# Fitting an antibody to the helical face of a DUF4286 protein

A surface that mixes acidic and oily side chains poses a chemical problem: a binder must cover the hydrophobic groups without stranding the charges away from water or a polar partner. The helical site on this target, a DUF4286 family protein from a Chitinophagaceae bacterium, presented that mixture to an antibody Fv. All structures and binding effects here were computed, not measured.

Target sequence: MIVYNITMQVSWAVHVAWRQWLADEYLPAILATGLFTHYQLVRVMEVDEEEGATYAMQLYSSDIQTFREFRNSHLPGLQNIERNLWGDNVFSFNSLMEVIN

Starting Fv: VH: DVQLKQSGSSLVQPSQSLSVTCTVSGFSLTDYRVHWVRQSPGKGLEWLGVILLYPLAVYNAAFISRLSITKDNSKSQVFFKMNSLQARDTAIYYCARGQNPGAPFDPLKYWGQGTSVTVSS VL: DIQVTQTPSSLSASLGGKVTITCKTSQDIYDNLAWYQHKPGKGPRLLIHYASNLEPGIPSRFSGSGSGRDYSFSISNLEPEDIATYYCLQFYIDATFGGGTKLEIK

Structure prediction before any mutation:
């Protein structure tokens, strides 16, 4: 089981609109690929929130090849949408992890 | 059945605006994105932009300064507006829908009938 | 921006013959390429999606192939109804049509 974690730092200026977009656009687009079996969306606590809030979206895929299909075929288009809409108001970084238990 | 029906043809004077309404049926605008494409004698088919499930649009960079795409989900209507038209903007304008509901960029399978726009020189 | 170079810009061929059109992209698009037929007075018609998959109802004499940055489209056993302009569309990061290929049958 592979976990693809996307951490997103979202400025307060776009926070309300971004939350709605995440729910109505971004998550549905990711899940419609059929490449993830489970997800969690969490808010990151105990961090500096002067500039905005920090969220993490954890996407579970069955194996590394299923994740690589997402990364190669779907992720760049989704990242282009995100960059077009939010620019420097949203900063994202990610990590790829394996479930140990 | 999936249908996209566009408002009728226009004759436009230079520097004026074009407005086209695309009315959709057989699917919901909360499930599918609608794209705009034009066909001109000089450049053939050009992709212009897409209105997303969330009601914001992504535009072709060449048109972003004068193009606005909006929608009303409850009326099943997409609104295309382009400002500052010139002779080079004479074209047939199409709304189109992709094949898959989740994909922001997808093969465009269903097309409106087209709206012929002539900009007088 | 992904640039798409479609060649040739025009073609002339005989009935029953075969033609091939190519699209080259400025970067790998992972088979996110479609082929369209466009005739005057009609909307564009999707022929092939994801580089090689024939749309339902499209005759098998139409075919697509390629990968990476290099894609090809072929029509075999040319018929009079195939007179049209053909376009590729890349839909990987954004959307870009090729410049088109006008097909005439002599």
């Amino acid at each position: 089981m592979i976990v693809y974690n996307i951490t997103m730092q979202v400025s307060w200026a776009v926070h309300v609109a971004w939350r709605q977009w995440l729910a109505d656009e971004y998550l549905p687009a990711i899940l419609a690929t059929g490449l993830f079996t489970h997800y969690q969306l969490v808010r990151v606590m105990e961090v500096d929130e002067e500039e905005g809030a920090t969220y993490a979206m954890q996407l579970y895929s069955s194996d590394i090849q299923t994740f690589r299909e997402f990364r190669n075929s779907h992720l760049p288009g989704l990242q282009n949408i995100e960059r077009n809409l939010w620019g420097d108001n949203v900063f994202s970084f990610n990590s790829l992890m394996e479930v140990i238990n | 059945d999936v249908q996209l029906k566009q408002s009728g043809s226009s004759l436009v004077q230079p520097s004026q605006s074009l407005s086209v309404t695309c009315t959709v049926s057989g699917f919901s605008l909360t499930d599918y994105r609608v794209h705009w494409v034009r066909q001109s004698p000089g450049k053939g088919l050009e992709w212009l932009g897409v209105i997303l499930l969330y009601p914001l649009a992504v535009y072709n960079a060449a048109f972003i300064s004068r193009l606005s795409i909006t929608k009303d989900n409850s009326k099943s209507q997409v609104f295309f507006k382009m400002n500052s038209l010139q002779a080079r903007d004479t074209a047939i304008y199409y709304c189109a829908r992709g094949q898959n509901p989740g994909a922001p960029f997808d093969p465009l399978k269903y097309w409106g009938q087209g709206t012929s726009v002539t900009v007088s020189s | 921006d992904i640039q798409v170079t479609q060649t040739p810009s025009s073609l002339s061929a005989s009935l029953g013959g075969k033609v091939t059109i190519t699209c080259k992209t400025s970067q790998d698009i992972y088979d996110n390429l479609a082929w369209y037929q466009h005739k005057p007075g009609k909307g564009p018609r999707l022929l092939i999606h994801y580089a090689s998959n024939l749309e339902p109802g499209i005759p098998s004499r139409f075919s697509g192939s390629g990968s990476g940055r290099d894609y090809s489209f072929s029509i075999s056993n040319l018929e009079p109804e195939d007179i049209a302009t053909y376009y590729c569309l890349q839909f990987y990061i954004d959307a870009t049509f090729g410049g088109g290929t006008k097909l005439e049958i002599k």

H: and L: mark the binder's heavy and light chains, and unprefixed residues belong to the target. Numbering is sequential along each chain. Each variant was made from and compared with the reference, the best design up to that point.

At the start, H:Arg33 and the CDR-H2 loop gathered around Glu25. CDR-H3 lay against Leu78 and Ile81, and the light chain met the stretch from Asn72 to Asn80.

## CDR-H3 and the surrounding loops

Modelling of H:Ala103Leu indicated improved binding to the target. The alanine had made no lasting contact, whereas leucine just reached Ala29, Ala32, Thr33 and His74. The longer side chain probably covered some additional nonpolar surface, and this variant became the reference.

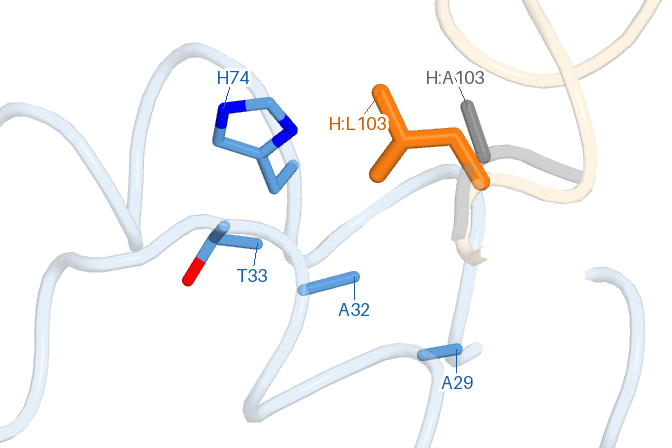
H:Ala103Leu beside Ala29, Ala32, Thr33 and His74, with the old side chain gray, the new one orange and target residues blue. These views use one predicted model apiece and draw its polar contacts as dashes; the discussion ignores those that don't recur across predictions.

The predicted interaction between the target and the variant combining H:Leu52Met, H:Leu56Trp, H:Gly102Trp and L:Tyr92Asn suffered greatly. The antibody settled into a different pose. Where H:Gly102 had grazed Ala29 and Ala32, tryptophan lay against Trp18, Arg19, Leu22, Leu41 and Tyr55. H:Met52 and H:Trp56 met Asp24 and Glu25 respectively, abandoning the leucines' contacts with Ile81 and Leu85, and L:Asn92 bonded to the backbone of Thr37 instead of Asn72. No single mutation could be blamed, and the set was dropped.

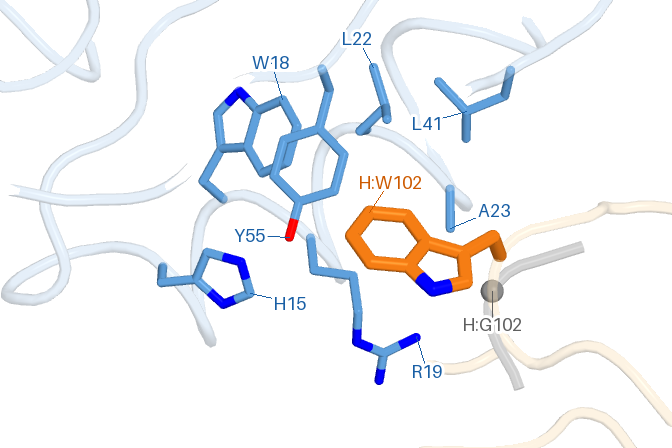
H:Gly102Trp near Trp18, Arg19, Leu22, Leu41 and Tyr55, with the old binder superimposed on the new pose.

## CDR-H2 and the acidic pair

With H:Tyr54Lys, the binder's computed affinity slipped. Lysine kept the backbone hydrogen bond to Glu25 and formed a salt bridge with Asp24, but gave up the ring's packing against Gln20 and Trp21. Nearby, H:Leu56 gained Trp86 while H:Leu52 lost Ile81. The new ion pair apparently did not repay the lost packing, so tyrosine stayed.

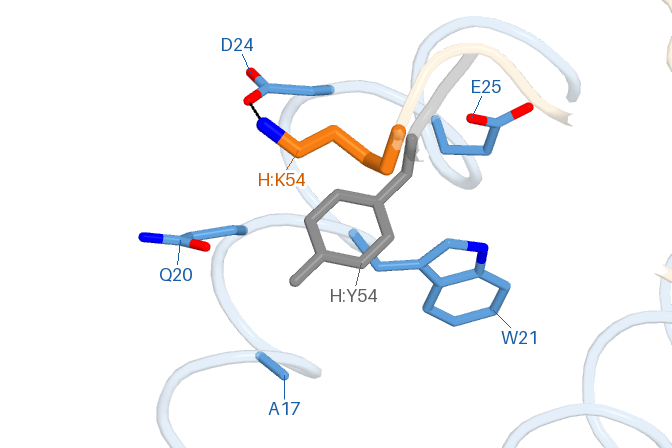
H:Tyr54Lys beside Gln20, Trp21, Asp24 and Glu25.

Together, H:Arg33Lys, H:Leu53Asn, H:Tyr54Leu and H:Val58Leu made for a much worse predicted binder. The salt bridge and both backbone hydrogen bonds to Glu25 survived, and H:Leu54 still covered Gln20 and Trp21. H:Leu58 traded Asn84 for Leu85, H:Leu52 lost Ile81, and L:Ile93 gained Gly77. These modest shifts did not explain so large a loss, and the reference stood.

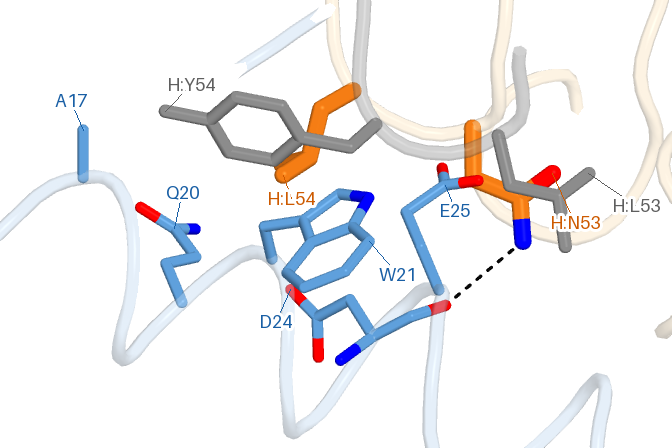
H:Tyr54Leu and H:Leu53Asn near Gln20, Trp21, Asp24 and Glu25.

For H:Tyr54Lys, H:Pro55Arg, H:Leu56Trp and L:Tyr92Leu combined, the modelled consequence for complex formation was a gain. H:Lys54 again left Gln20 and Trp21 for Asp24, but H:Trp56 now covered both, along with Glu25 and the leucine's old partner, Leu85. H:Arg55 hydrogen-bonded to Gln20, where proline had made no stable contact. L:Leu92 kept Ser73 and Pro76, exchanging tyrosine's bond to Asn72 for a backbone-to-backbone bond with Gly77. H:Phe105 also reached Gly77, while H:Leu52 lost Ile81 and Leu85.

Tryptophan may have supplied the packing that lysine alone had forfeited, although the individual contributions could not be separated. All four mutations were carried forward.

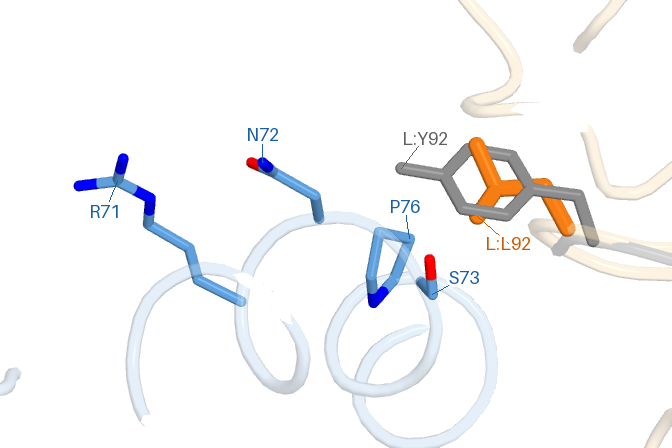
L:Tyr92Leu beside Arg71, Asn72, Ser73 and Pro76.

## Around Gly77 and Ile81

Predicted binding strength for the H:Phe105Trp variant was higher than for the reference. Both rings rested on Gly77 and Ile81, but tryptophan added a hydrogen bond to the Gly77 backbone. Its indole NH, a donor that phenylalanine lacks, plausibly accounted for the gain. The mutation was kept.

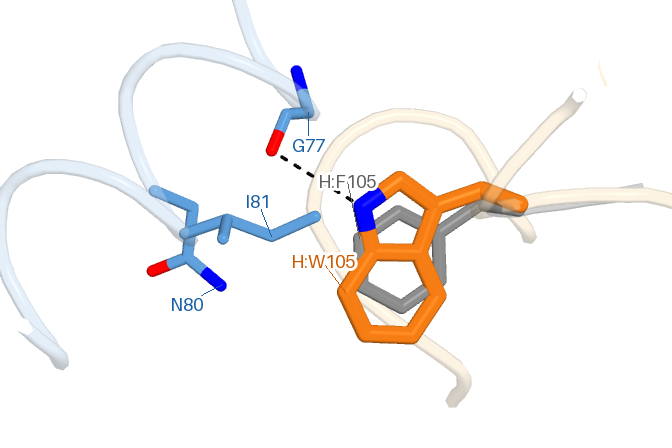
H:Phe105Trp beside Gly77, Asn80 and Ile81.

The model reported severely impaired binding for H:Leu52Lys. Leucine had lain against Glu25, so a positive charge might have looked attractive, yet the variant could not be placed reliably on the target. With Ile81 and Leu85 close by, the cost of stripping water from lysine may have been too high. Leucine remained.

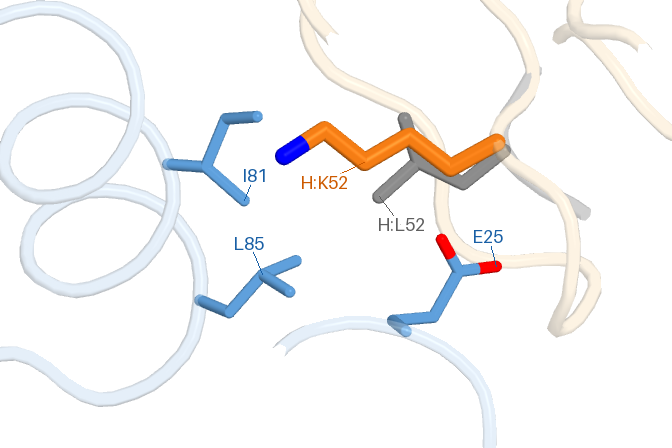
H:Leu52Lys superimposed on the reference pose, near Glu25, Ile81 and Leu85.

The computed interaction with the L:Leu92Val variant was essentially unaffected. Valine retained Ser73 and the backbone bond with Gly77 but no longer reached Pro76. L:Ile93 lost its Pro76 contact and its bond to Asn80, while L:Asn32 gained a hydrogen bond to Ser73. These changes may have roughly cancelled, and the reference kept leucine.

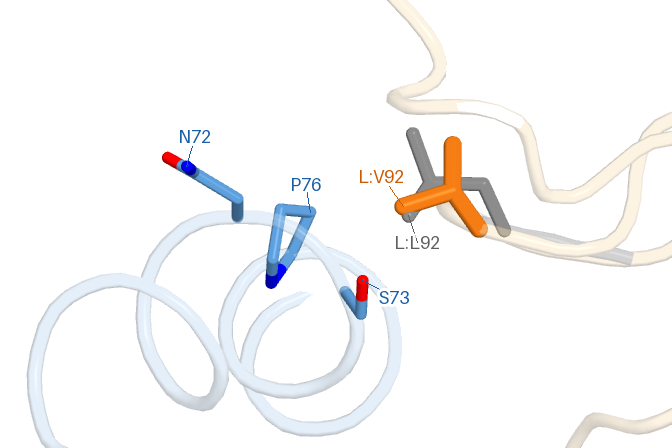
L:Leu92Val beside Asn72, Ser73 and Pro76.

## Along CDR-H2

Where H:Tyr59Thr was made, predicted affinity was about preserved. Either side chain only brushed Asn84, suggesting that the ring contributed little to the interface. The mutation was not adopted.

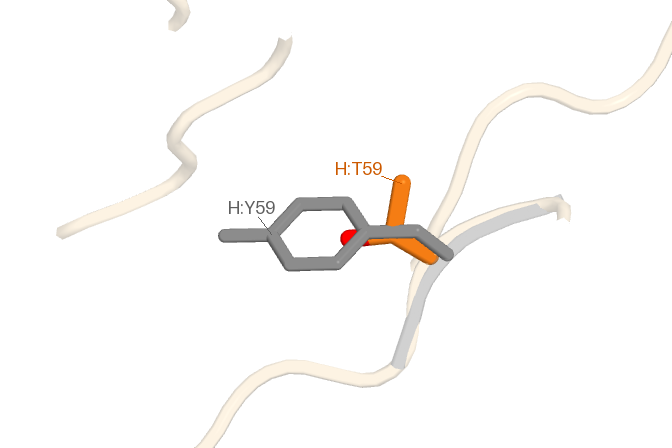
H:Tyr59Thr, with no target residue close enough to be drawn.

Against the target, H:Lys54Leu made for a far worse binder in the model. Lysine had lain against Asp24 with its backbone bonded to Glu25, whereas the leucine variant had no dependable pose from which to read contacts. With H:Trp56 already covering Trp21, this position may have been better served by a charge complementary to the acids. Lysine was retained.

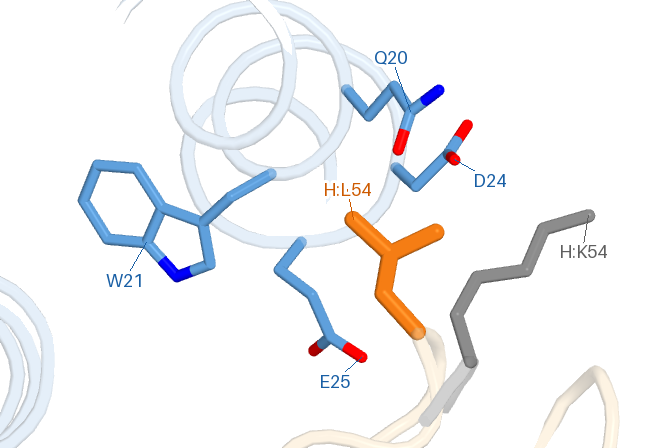
H:Lys54Leu superimposed on the reference pose, near Gln20, Trp21, Asp24 and Glu25.

The expected consequence of H:Ala57Trp for complex formation was a loss. Like alanine, tryptophan only skimmed Leu85, and Glu25 lost both the backbone bond from H:Lys54 and the packing of H:Trp56. The added bulk seemed to disturb the loop without gaining useful contact, so alanine stayed.

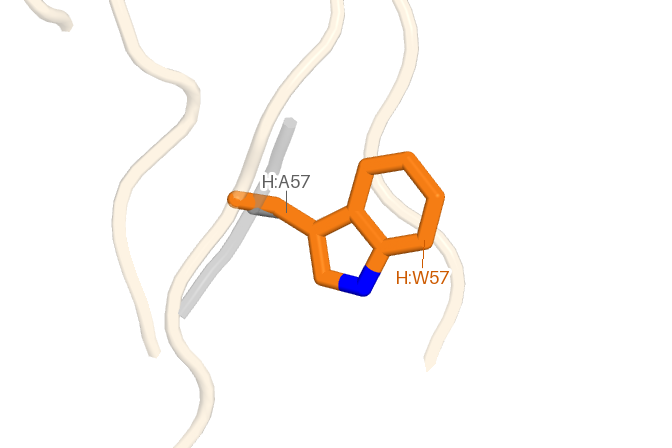
H:Ala57Trp, with no target residue near enough to appear.

## The helix from Asp24 to Thr33

Modelled binding for H:Arg33Tyr appeared stronger than for the reference. Arginine's salt bridge with Glu25 disappeared, and tyrosine only lightly touched Glu25 and Ala29. Meanwhile H:Leu52 regained Ile81, and H:Leu53 stopped packing against Glu25. The contacts did not clearly explain the gain, though a salt bridge can cost as much in lost hydration as it returns, and the neighbouring residues may have fitted better. This variant became the reference.

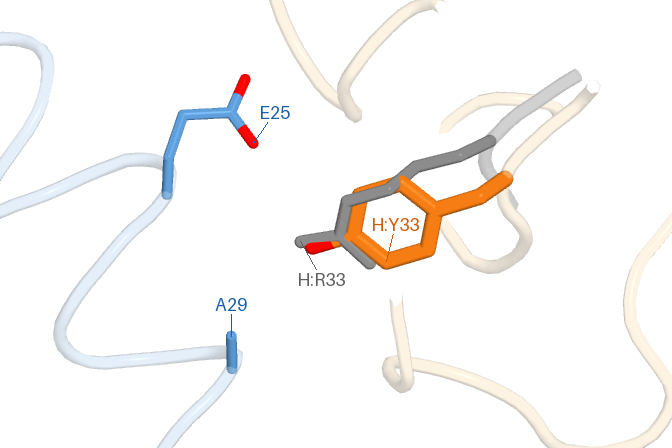
H:Arg33Tyr beside Glu25 and Ala29.

For H:Gly102Asp, the prediction was impaired binding. Aspartate added only a glancing contact with Pro28 to glycine's light ones with Ala29 and Ala32. H:Leu103 lost Thr33 and His74, and H:Leu52 lost Ile81. Gains elsewhere, including a hydrogen bond from H:Tyr33 to Glu25, evidently did not compensate. A carboxylate may have suited this nonpolar patch poorly, or the loop may have needed glycine's flexibility. The mutation was discarded.

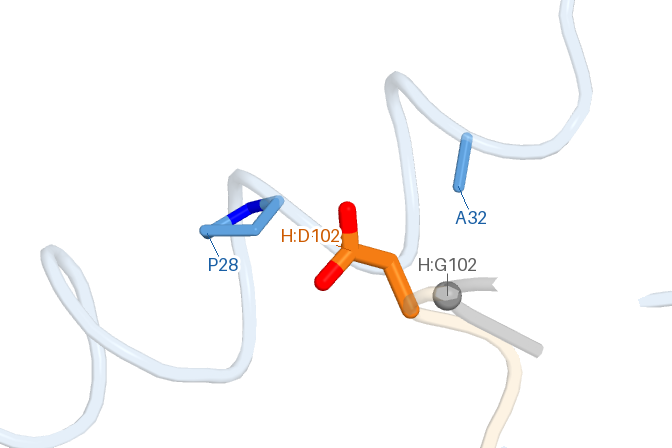
H:Gly102Asp beside Pro28 and Ala32.

The modelled interaction between the target and the H:Leu52His variant suffered badly. Leucine had spanned Glu25 and Ile81, but with histidine no trustworthy arrangement emerged. As with lysine, a more polar and differently shaped side chain seemed a poor fit here, and leucine was kept.

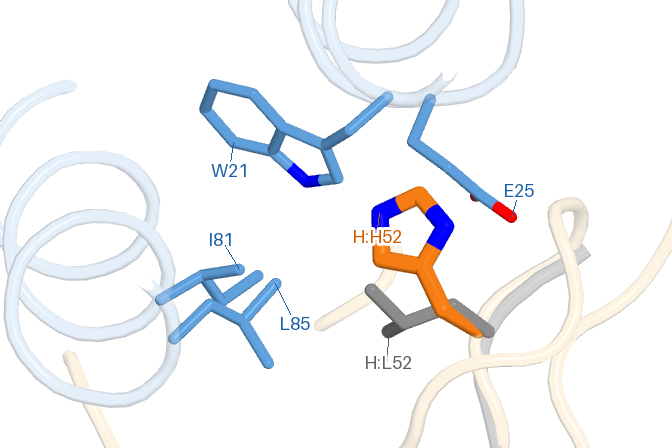
H:Leu52His superimposed on the reference pose, near Trp21, Glu25, Ile81 and Leu85.

With H:Lys54Arg, computed affinity held roughly level. In the reference, lysine packed against Asp24, formed a salt bridge with it and bonded to Glu25 through its backbone. Arginine reproduced all three contacts, suggesting that either long, positive side chain would serve. The reference was unchanged.

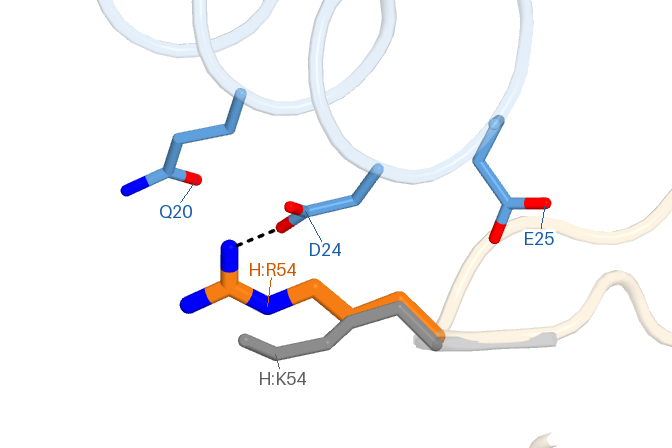
H:Lys54Arg beside Gln20, Asp24 and Glu25.

## The whole interface

The best design overall carried H:Arg33Tyr, H:Tyr54Lys, H:Pro55Arg, H:Leu56Trp, H:Ala103Leu, H:Phe105Trp and L:Tyr92Leu. It was predicted to bind far better than the starting Fv, with a confidently modelled interface.

Final Fv: VH: DVQLKQSGSSLVQPSQSLSVTCTVSGFSLTDYYVHWVRQSPGKGLEWLGVILLKRWAVYNAAFISRLSITKDNSKSQVFFKMNSLQARDTAIYYCARGQNPGLPWDPLKYWGQGTSVTVSS VL: DIQVTQTPSSLSASLGGKVTITCKTSQDIYDNLAWYQHKPGKGPRLLIHYASNLEPGIPSRFSGSGSGRDYSFSISNLEPEDIATYYCLQFLIDATFGGGTKLEIK

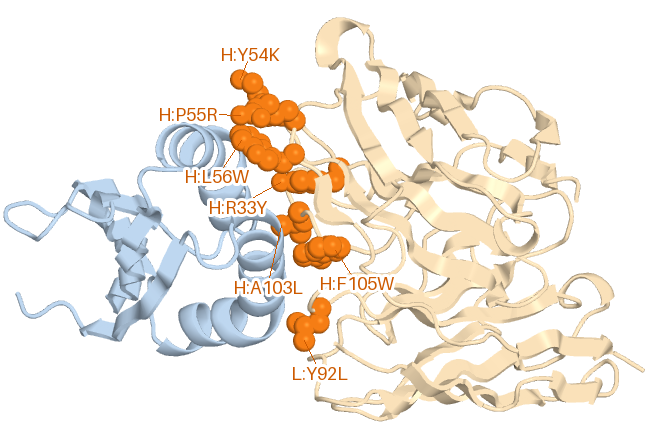
The final complex, with the target pale blue, the binder pale orange and side chains that differ from the start as orange spheres.

On the acidic side of the site, the predictions favored backbone hydrogen bonds from H:Leu53 and H:Lys54 to Glu25, without requiring a salt bridge to that residue. Lysine or arginine at H:54 suited Asp24 in designs where H:Trp56 covered Gln20, Trp21 and Leu85 and H:Arg55 bonded to Gln20.

Elsewhere they favored hydrophobic side chains: leucine at H:52 between Glu25 and Ile81, leucine at H:103 against Ala32, Thr33 and His74, and tryptophan at H:105, which both packed and donated a hydrogen bond. H:Val58 and H:Pro104 completed the cover of Ile81. On the light chain, leucine or valine served at L:92, alongside contacts from L:Tyr30 and L:Ile93.

The predictions argued against lysine or histidine at H:52, leucine at H:54, tryptophan at H:57 and aspartate at H:102, and against giving up the packing on Gln20 and Trp21 for a salt bridge alone.